User: The target is FliT, a flagellar protein from Vibrionaceae, possibly just one domain of it. Its sequence is: MSLDDVEVQMKHYIDSLEEFREVLFKRQLQWFELVEQQLDLMTPDKRREIAPYISEFNEDLAQLNTLIPNISEPLNHRLVLLRRYLNDD

The binder is a nanobody, numbered sequentially along its chain rather than by an antibody scheme. It starts as: QVQLQESGGGLVQAGGSLKLSCTASGLTISNYSMGWFRQIARKKREFVASISARGGRINYLDSVKGRFIISRDDAKNTLYLQMNSLKPEDTAVYYCAATIFFGRLDDEDKYDYWGQGTQVTVSS

This is the structural model for those sequences.
């Protein structure tokens, strides 16, 4: 395995993380839309009963969205460092 | 028994500031998106500002953007509206409201719980 092969594999992993982020985003939009459609059909009392479940699930989704850039930025930086090393004489 | 209670209204000179508070009882606001609406006599309630459950999204009426700041303190079960650079056209009764919805928070029909209102009067 060459250093060029290592660079390619690092890039593939980073690209796969980006594809995963896009899938998650689409799923979260579907979640918001479908849940609100069901909320429109409920009484205020029923909405109050389920409010903590909805709120807690949405908070966990928001935390997941924070994690993705915290992981992808360092990975991309390490790829940049390898590319610089490979270009150095 | 769910109750939302506004406070902090009053008379202020144009250019002045007020901070409104809304304290909830019988409801845990951390589970809700919250909004401020205002009403001038015999007019439809007008959306002013909203803040999503857990604080992730904030929206403002265009005419108050940059002057008003909505915030929430879920530990105190209290919603706030900091109102700066007040103008006579901001004179209204201000209502806080709560909804489980997280989209279309400018739609008053989405809100299940309402306060009784607090008067804000801005003099020239």
């Amino acid at each position: 395995m060459s250093l060029d092969d290592v660079e390619v594999q690092m890039k593939h992993y980073i690209d796969s993380l980006e594809e995963f982020r896009e899938v998650l985003f689409k799923r979260q939009l579907q979640w918001f839309e479908l849940v609100e459609q069901q909320l429109d059909l409920m009484t205020p009392d029923k909405r109050r009963e389920i409010a903590p479940y909805i709120s807690e699930f949405n908070e966990d989704l928001a935390q997941l969205n924070t994690l993705i850039p915290n992981i992808s930025e360092p990975l991309n930086h390490r790829l940049v460092l390898l590319r610089r090393y490979l270009n150095d004489d | 028994q769910v109750q939302l209670q506004e406070s902090g209204g009053g008379l202020v000179q144009a250019g002045g500031s007020l901070k409104l508070s809304c304290t909830a009882s019988g409801l845990t606001i951390s589970n809700y998106s919250m909004g401020w609406f205002r009403q001038i006599a015999r007019k439809k309630r007008e959306f002013v500002a909203s803040i999503s459950a857990r604080g992730g999204r904030i929206n403002y009426l265009d005419s108050v953007k940059g002057r008003f700041i909505i915030s929430r303190d879920d530990a105190k079960n209290t919603l706030y509206l900091q109102m700066n650079s007040l103008k006579p056209e901001d004179t209204a009764v201000y209502y806080c409201a709560a909804t489980i919805f997280f989209g279309r928070l400018d739609d008053e029909d989405k809100y299940d719980y309402w306060g009784q209102g607090t008067q804000v009067t801005v003099s020239s």

What is the site like?

Advisor: It is a helical surface, running roughly from target Q28 to N65, that mixes hydrophobic, polar and charged side chains. The starting design, which is the first working design, has no reliable pose there. All structures and binding effects here are computed estimates that experiments would have to confirm.

User: The first trial is K110Y in CDR3, where the lysine has no known contacts. Explain what it does to binding.

Advisor: It is predicted to impair binding. The pose stays uncertain, so contacts cannot say why.

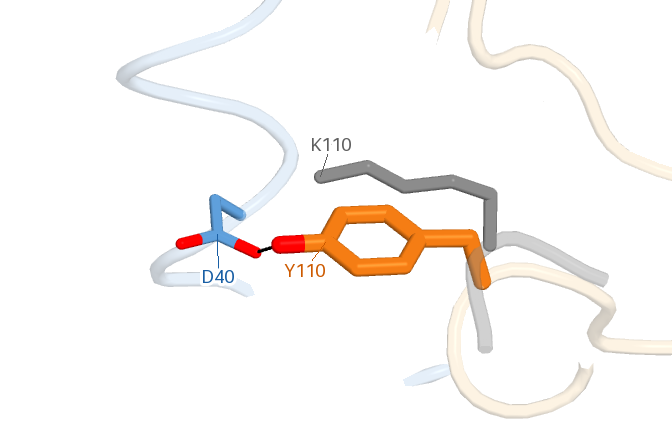
K110Y near target D40, with the old side chain gray, the new one orange and target residues blue. The close-ups each come from a single predicted structure, whose polar contacts are dashed; the description keeps to bonds found in a majority of the models.

User: How would G26N+D112E, in CDR1 and CDR3, change the interaction? Neither position has established partners.

Advisor: It would weaken it, by the prediction. D112E keeps the charge on a longer side chain, but with no dependable pose, neither substitution can be singled out.

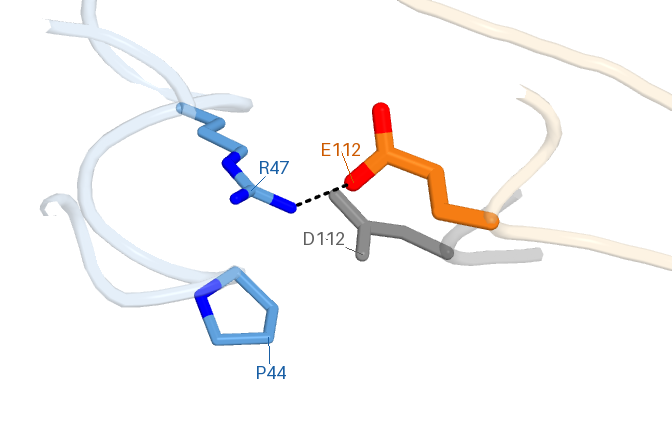
D112E with target P44 and R47.

User: Following S30H+D112V, in the same loops and also without known contacts, how does the binder compare with the working design?

Advisor: It is expected to bind worse. CDR1 gains an imidazole and CDR3 loses a charge, but the placement remains too unsure to interpret.

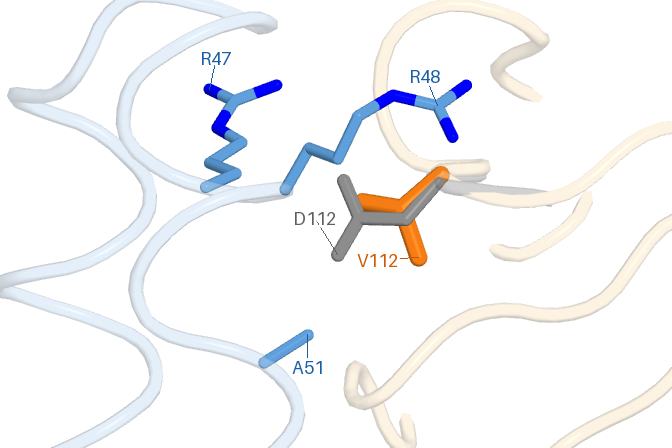
D112V with target R47, R48 and A51, the old binder overlaid on the new pose.

User: What's the verdict on L27F+D112N, again at CDR1 and CDR3 positions with no defined contacts?

Advisor: Unfavorable: weaker predicted binding. Asparagine keeps aspartate's shape without its charge, though the larger phenylalanine could equally be responsible. No clear pose emerges.

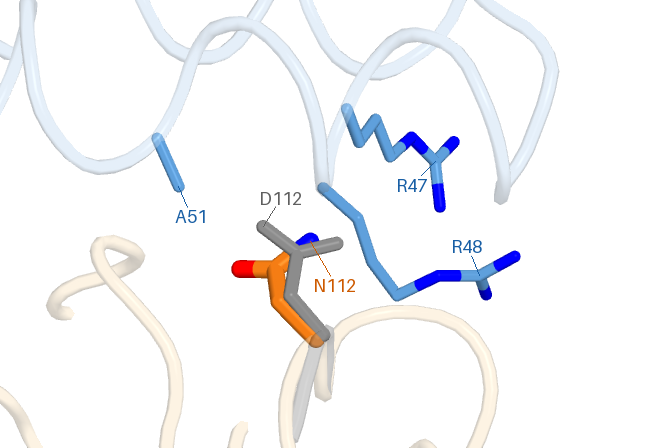
D112N with target R47, R48 and A51, the old binder superimposed on the new pose.

User: What is the net effect of D112V alone, with the aspartate's partners still unknown?

Advisor: A net loss in computed binding. The pose is still unresolved, but replacing this aspartate with valine is costly by itself, which suggests it contributed to the setback with S30H+D112V.

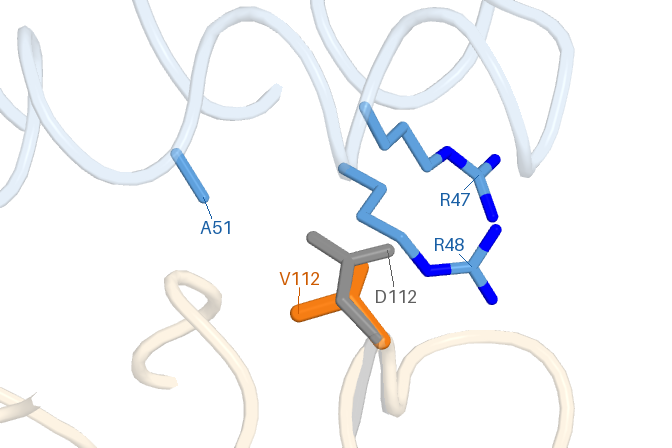
D112V with target R47, R48 and A51, the old binder laid over the new pose.

User: Explain what Y32L+G103R does. These CDR1 and CDR3 residues have no assigned contacts either.

Advisor: It leaves predicted binding about unchanged, with no trustworthy pose to show whether the effects are small or cancel. The starting sequence remains the working design.

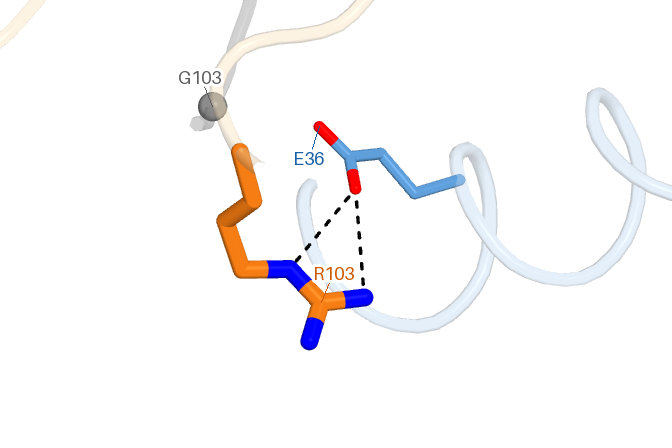
G103R with target E36.

User: How would A53T+R54I change the interaction? Both sit in CDR2, without known partners.

Advisor: It would strengthen it in the model, and both substitutions carry forward. A pose now emerges, with binder I54 against target F32 and binder T53 making no consistent contact. A hydrophobic side chain plausibly suits that aromatic ring better than arginine, although neither substitution is tried alone.

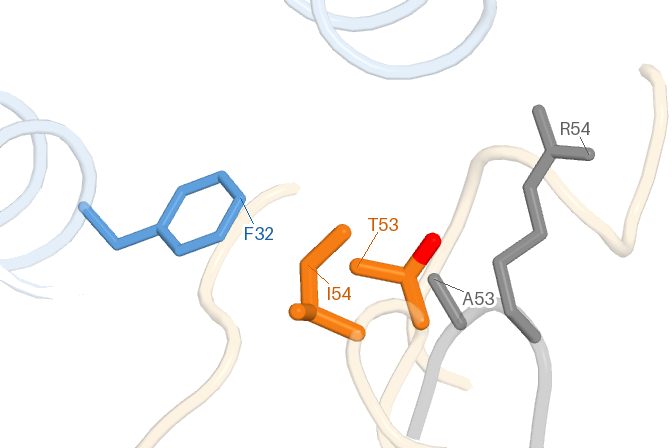
A53T+R54I with target F32, the old binder overlaid on the new pose.

User: Binder G103 in CDR3 now hydrogen-bonds to target E36 through its backbone. Following G103S, how does the binder compare?

Advisor: It is predicted to bind better, so G103S joins the working design. Serine keeps the backbone bond and adds a side-chain hydrogen bond to E36. A small polar group probably suits this carboxylate, and replacing glycine may also steady the loop.

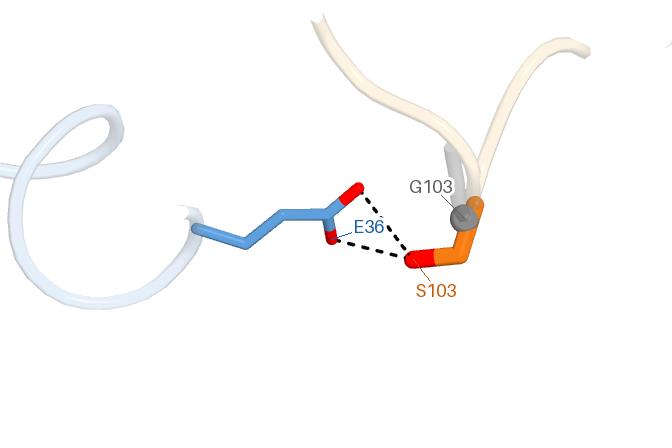
G103S with target E36.

User: Binder N31 in CDR1 touches target S55 and E59, hydrogen-bonding to the latter. What's the verdict on N31K?

Advisor: Indifferent: no real change is predicted, and the asparagine stays. Lysine forms salt bridges with target E56 and E59, and binder Y32 gains contact with target A51. Salt bridges may barely repay the cost of shedding water and immobilizing a flexible side chain.

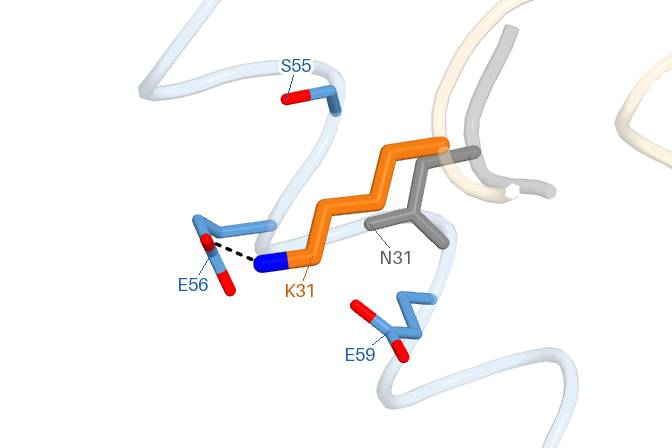
N31K with target S55, E56 and E59.

User: Binder S103 bonds to target E36. Binder D112 lies against target P44, R47 and R48, with a salt bridge to R47 and a backbone hydrogen bond to R48. What is the net effect of S103Y+D112I?

Advisor: A net loss in modelled binding. Tyrosine rests on target E33 and E36, keeping the backbone bond but not serine's side-chain bond. Isoleucine retains the R48 bond but loses P44 and the salt bridge. Binder F101 and F102 also lose some packing. The missing charge is a likely factor, given D112V, but the tyrosine may share the blame.

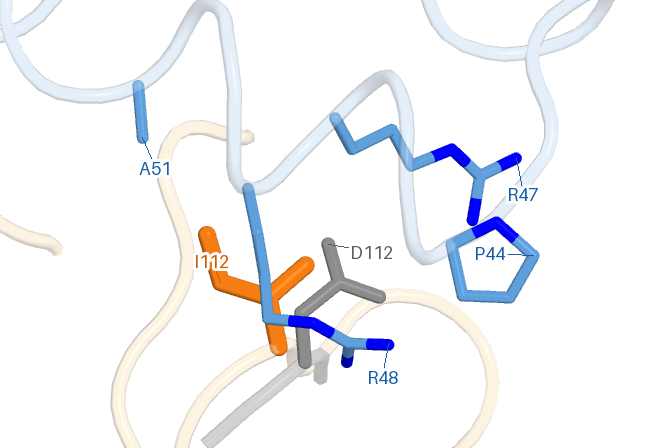
D112I with target P44, R47, R48 and A51.

User: Binder F101 in CDR3 sits against target E36, L39, D40 and R47. Explain what F101Y does.

Advisor: It enhances predicted binding and is kept. The ring still meets E36, L39 and R47, while the residue now hydrogen-bonds to the D40 side chain and the backbone of L39 and D40. Binder Y32 also picks up target A51. The hydroxyl apparently satisfies polar groups at the ring's edge while preserving most of its packing.

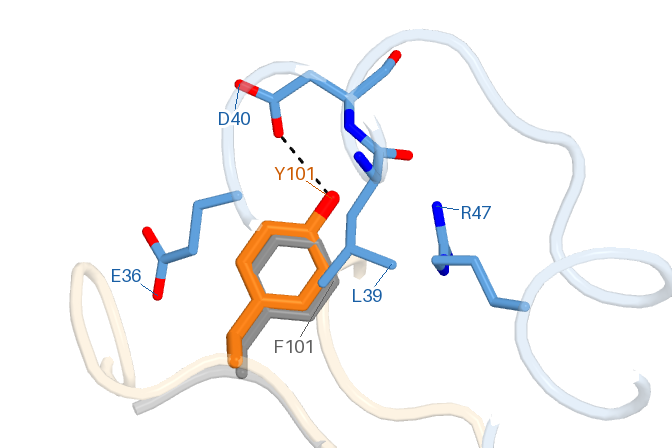
F101Y with target E36, L39, D40 and R47.

User: Binder Y32 rests on target A51 and S55, and binder R104 in CDR3 forms salt bridges with target E36 and D40. How would Y32N+R104N change the interaction?

Advisor: It would weaken it greatly, according to the prediction. Binder N32 only grazes S55, binder N104 has no stable contact, and binder N31 loses its packing on S55. Binder K110 pairs with D40, evidently without making up the difference. Aromatic packing and charge pairing disappear together, so either could account for the drop.

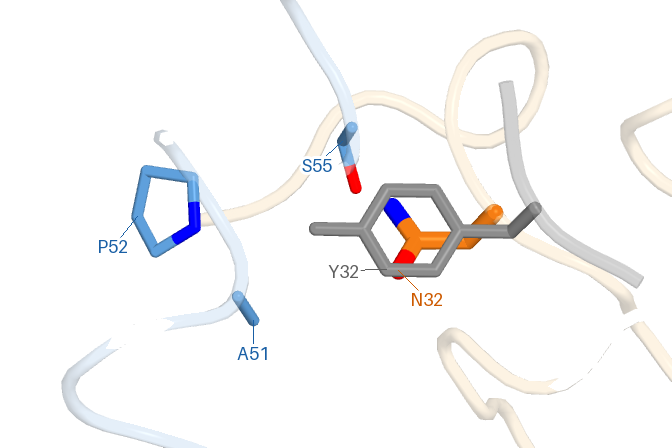
Y32N with target A51, P52 and S55.

User: Binder I29 in CDR1 has no lasting target contact. Binder F102 in CDR3 touches target F32, E33 and E36, with a backbone hydrogen bond to E36. Following I29V+F102W, how does the binder compare?

Advisor: It is expected to bind better, and both substitutions enter the working design. Valine makes no steady contact either. Tryptophan keeps the E36 bond, spreads across target W31, F32, V35, E36, I54 and N58, and hydrogen-bonds to N58. Binder I54 also reaches N58, and binder I100 meets target R47. The larger ring probably fills this hydrophobic patch better, though a contribution from valine cannot be excluded.

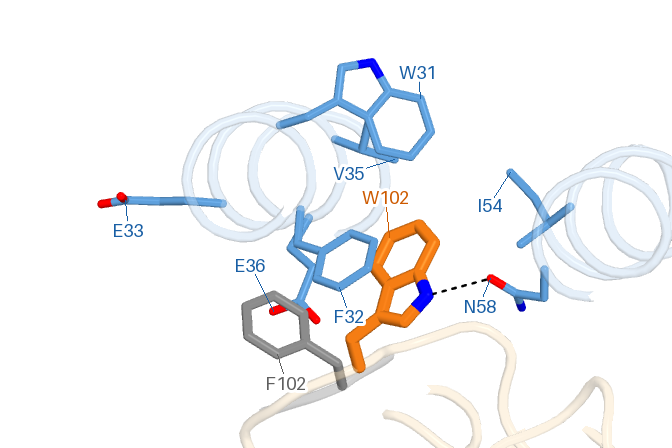
F102W with target W31, F32, E33, V35, E36, I54 and N58.

User: What's the verdict on D112Y? The aspartate still engages target P44, R47 and R48, including the R47 salt bridge.

Advisor: Unfavorable: much weaker predicted binding. Tyrosine touches only R47, without the salt bridge or the backbone bond to R48. Binder I100 also loses target R47 and I50, and the hydrogen bond from binder N31 shifts from target S55 to E59. A compact acid seems to fit beside these arginines, whereas a bulky neutral ring disturbs the neighboring interface.

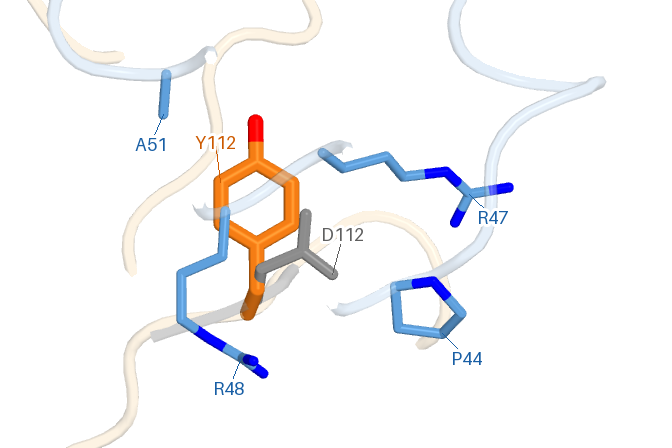
D112Y with target P44, R47, R48 and A51.

User: Binder I54 contacts target F32 and N58, while binder R104 pairs with target E36 and D40. What is the net effect of I54Y+R104H?

Advisor: A net loss in computed binding. Tyrosine reaches target F25, L29, F32 and N65 and hydrogen-bonds to Q28, but histidine merely brushes E36. Binder K110 again pairs with D40, and binder I100 loses target R47. Histidine is shorter than arginine and mostly neutral, so the lost salt bridges may outweigh the added packing. The tyrosine's own effect is unknown.

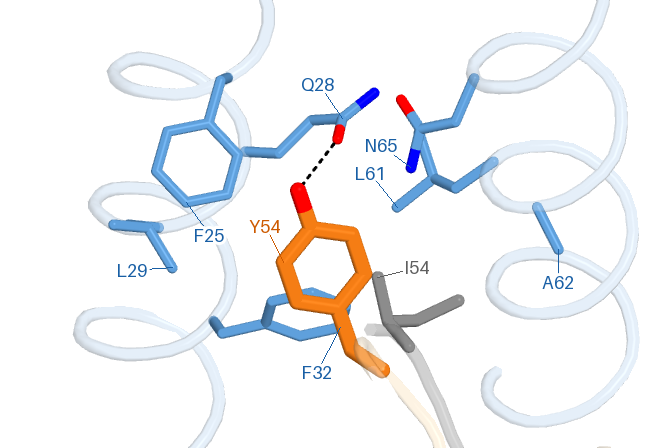
I54Y with target F25, Q28, L29, F32, L61, A62 and N65.

User: Explain what I54L+Y113F does. Binder I54 still meets target F32 and N58, and binder Y113 in CDR3 lies on target R48 and A51.

Advisor: It leaves predicted binding essentially unchanged and is not adopted. Leucine keeps those contacts and adds target L61 and A62, phenylalanine keeps the tyrosine's partners, and binder Y32 gains a hydrogen bond to the A51 backbone. Both positions seem to tolerate a close relative, unless opposing effects cancel.

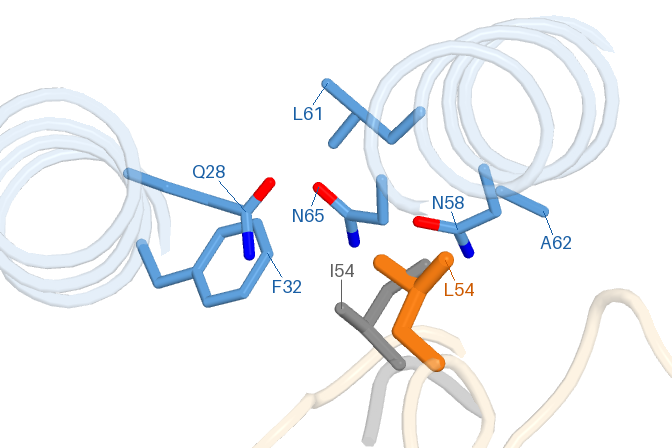
I54L with target Q28, F32, N58, L61, A62 and N65.

User: How would S103N change the interaction, given the serine's backbone and side-chain bonds to target E36?

Advisor: It likely wouldn't change it, the model suggests, so serine stays. Asparagine keeps the backbone bond and packs against E36 in place of the side-chain bond. Serine's particular hydrogen bond therefore looks replaceable, and a modest polar side chain may be enough.

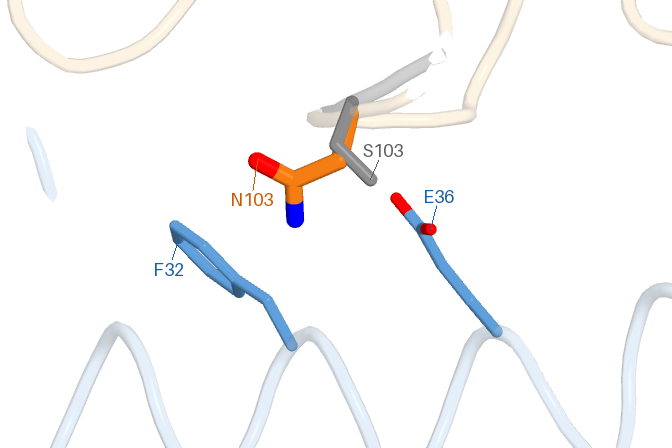
S103N with target F32 and E36.

User: Binder Y101 packs against target E36, L39 and R47 and hydrogen-bonds to L39 and D40. Following Y101G, how does the binder compare?

Advisor: It is predicted to bind far worse. Glycine scarcely reaches E36. Binder W102 gains hydrogen bonds to target F32 and E36, but binder N31 and I54 lose contacts with target N58, and binder I100 trades target R47 for S55. The tyrosine probably both anchors CDR3 and positions its neighbors.

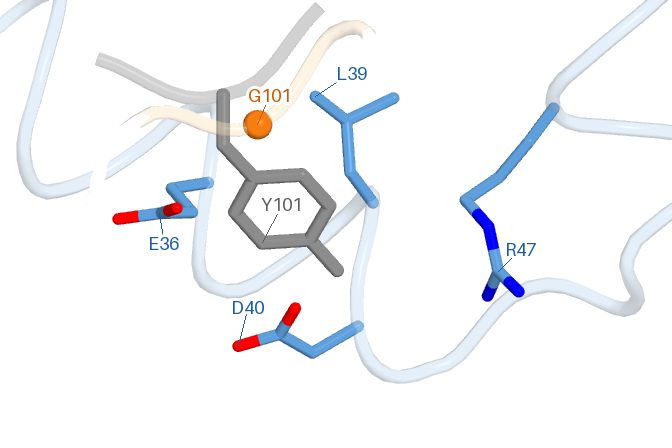
Y101G with target E36, L39, D40 and R47.

User: Which design is best overall?

Advisor: The one carrying I29V+A53T+R54I+F101Y+F102W+G103S. It is predicted to bind far better than the start, with moderate confidence in its interface. Its sequence is: QVQLQESGGGLVQAGGSLKLSCTASGLTVSNYSMGWFRQIARKKREFVASISTIGGRINYLDSVKGRFIISRDDAKNTLYLQMNSLKPEDTAVYYCAATIYWSRLDDEDKYDYWGQGTQVTVSS

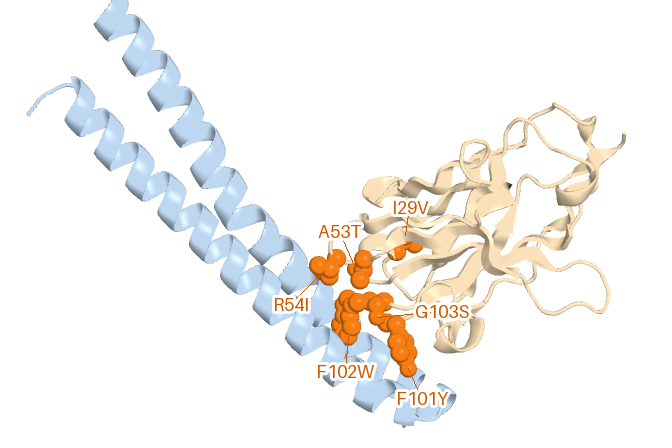
The whole final complex, with the target pale blue, the binder pale orange and side chains that differ from the start as orange spheres.

User: What does this target want from a binder?

Advisor: The predictions favor an interface carried by CDR3, with a hydrophobic center and complementary charges around it. Binder I100 lies across target L39, R47, I50, A51 and I54. Binder position 101 does best with tyrosine, which packs while hydrogen-bonding near target D40, and 102 appears to prefer tryptophan over target W31, F32 and V35. A small polar residue suits binder 103 beside target E36.

Binder R104 supplies a positive charge for target E36 and D40, and binder D112 a negative one for target R47. In support, an aliphatic side chain at binder 54 covers target F32, and aromatic rings at binder 32 and 113 flank target A51.

The predictions argue against removing the ring at 101 or replacing D112, especially with tyrosine. They also disfavor giving up R104, though that evidence comes only from paired substitutions. Extra contacts alone, such as the salt bridges of N31K, need not improve predicted binding.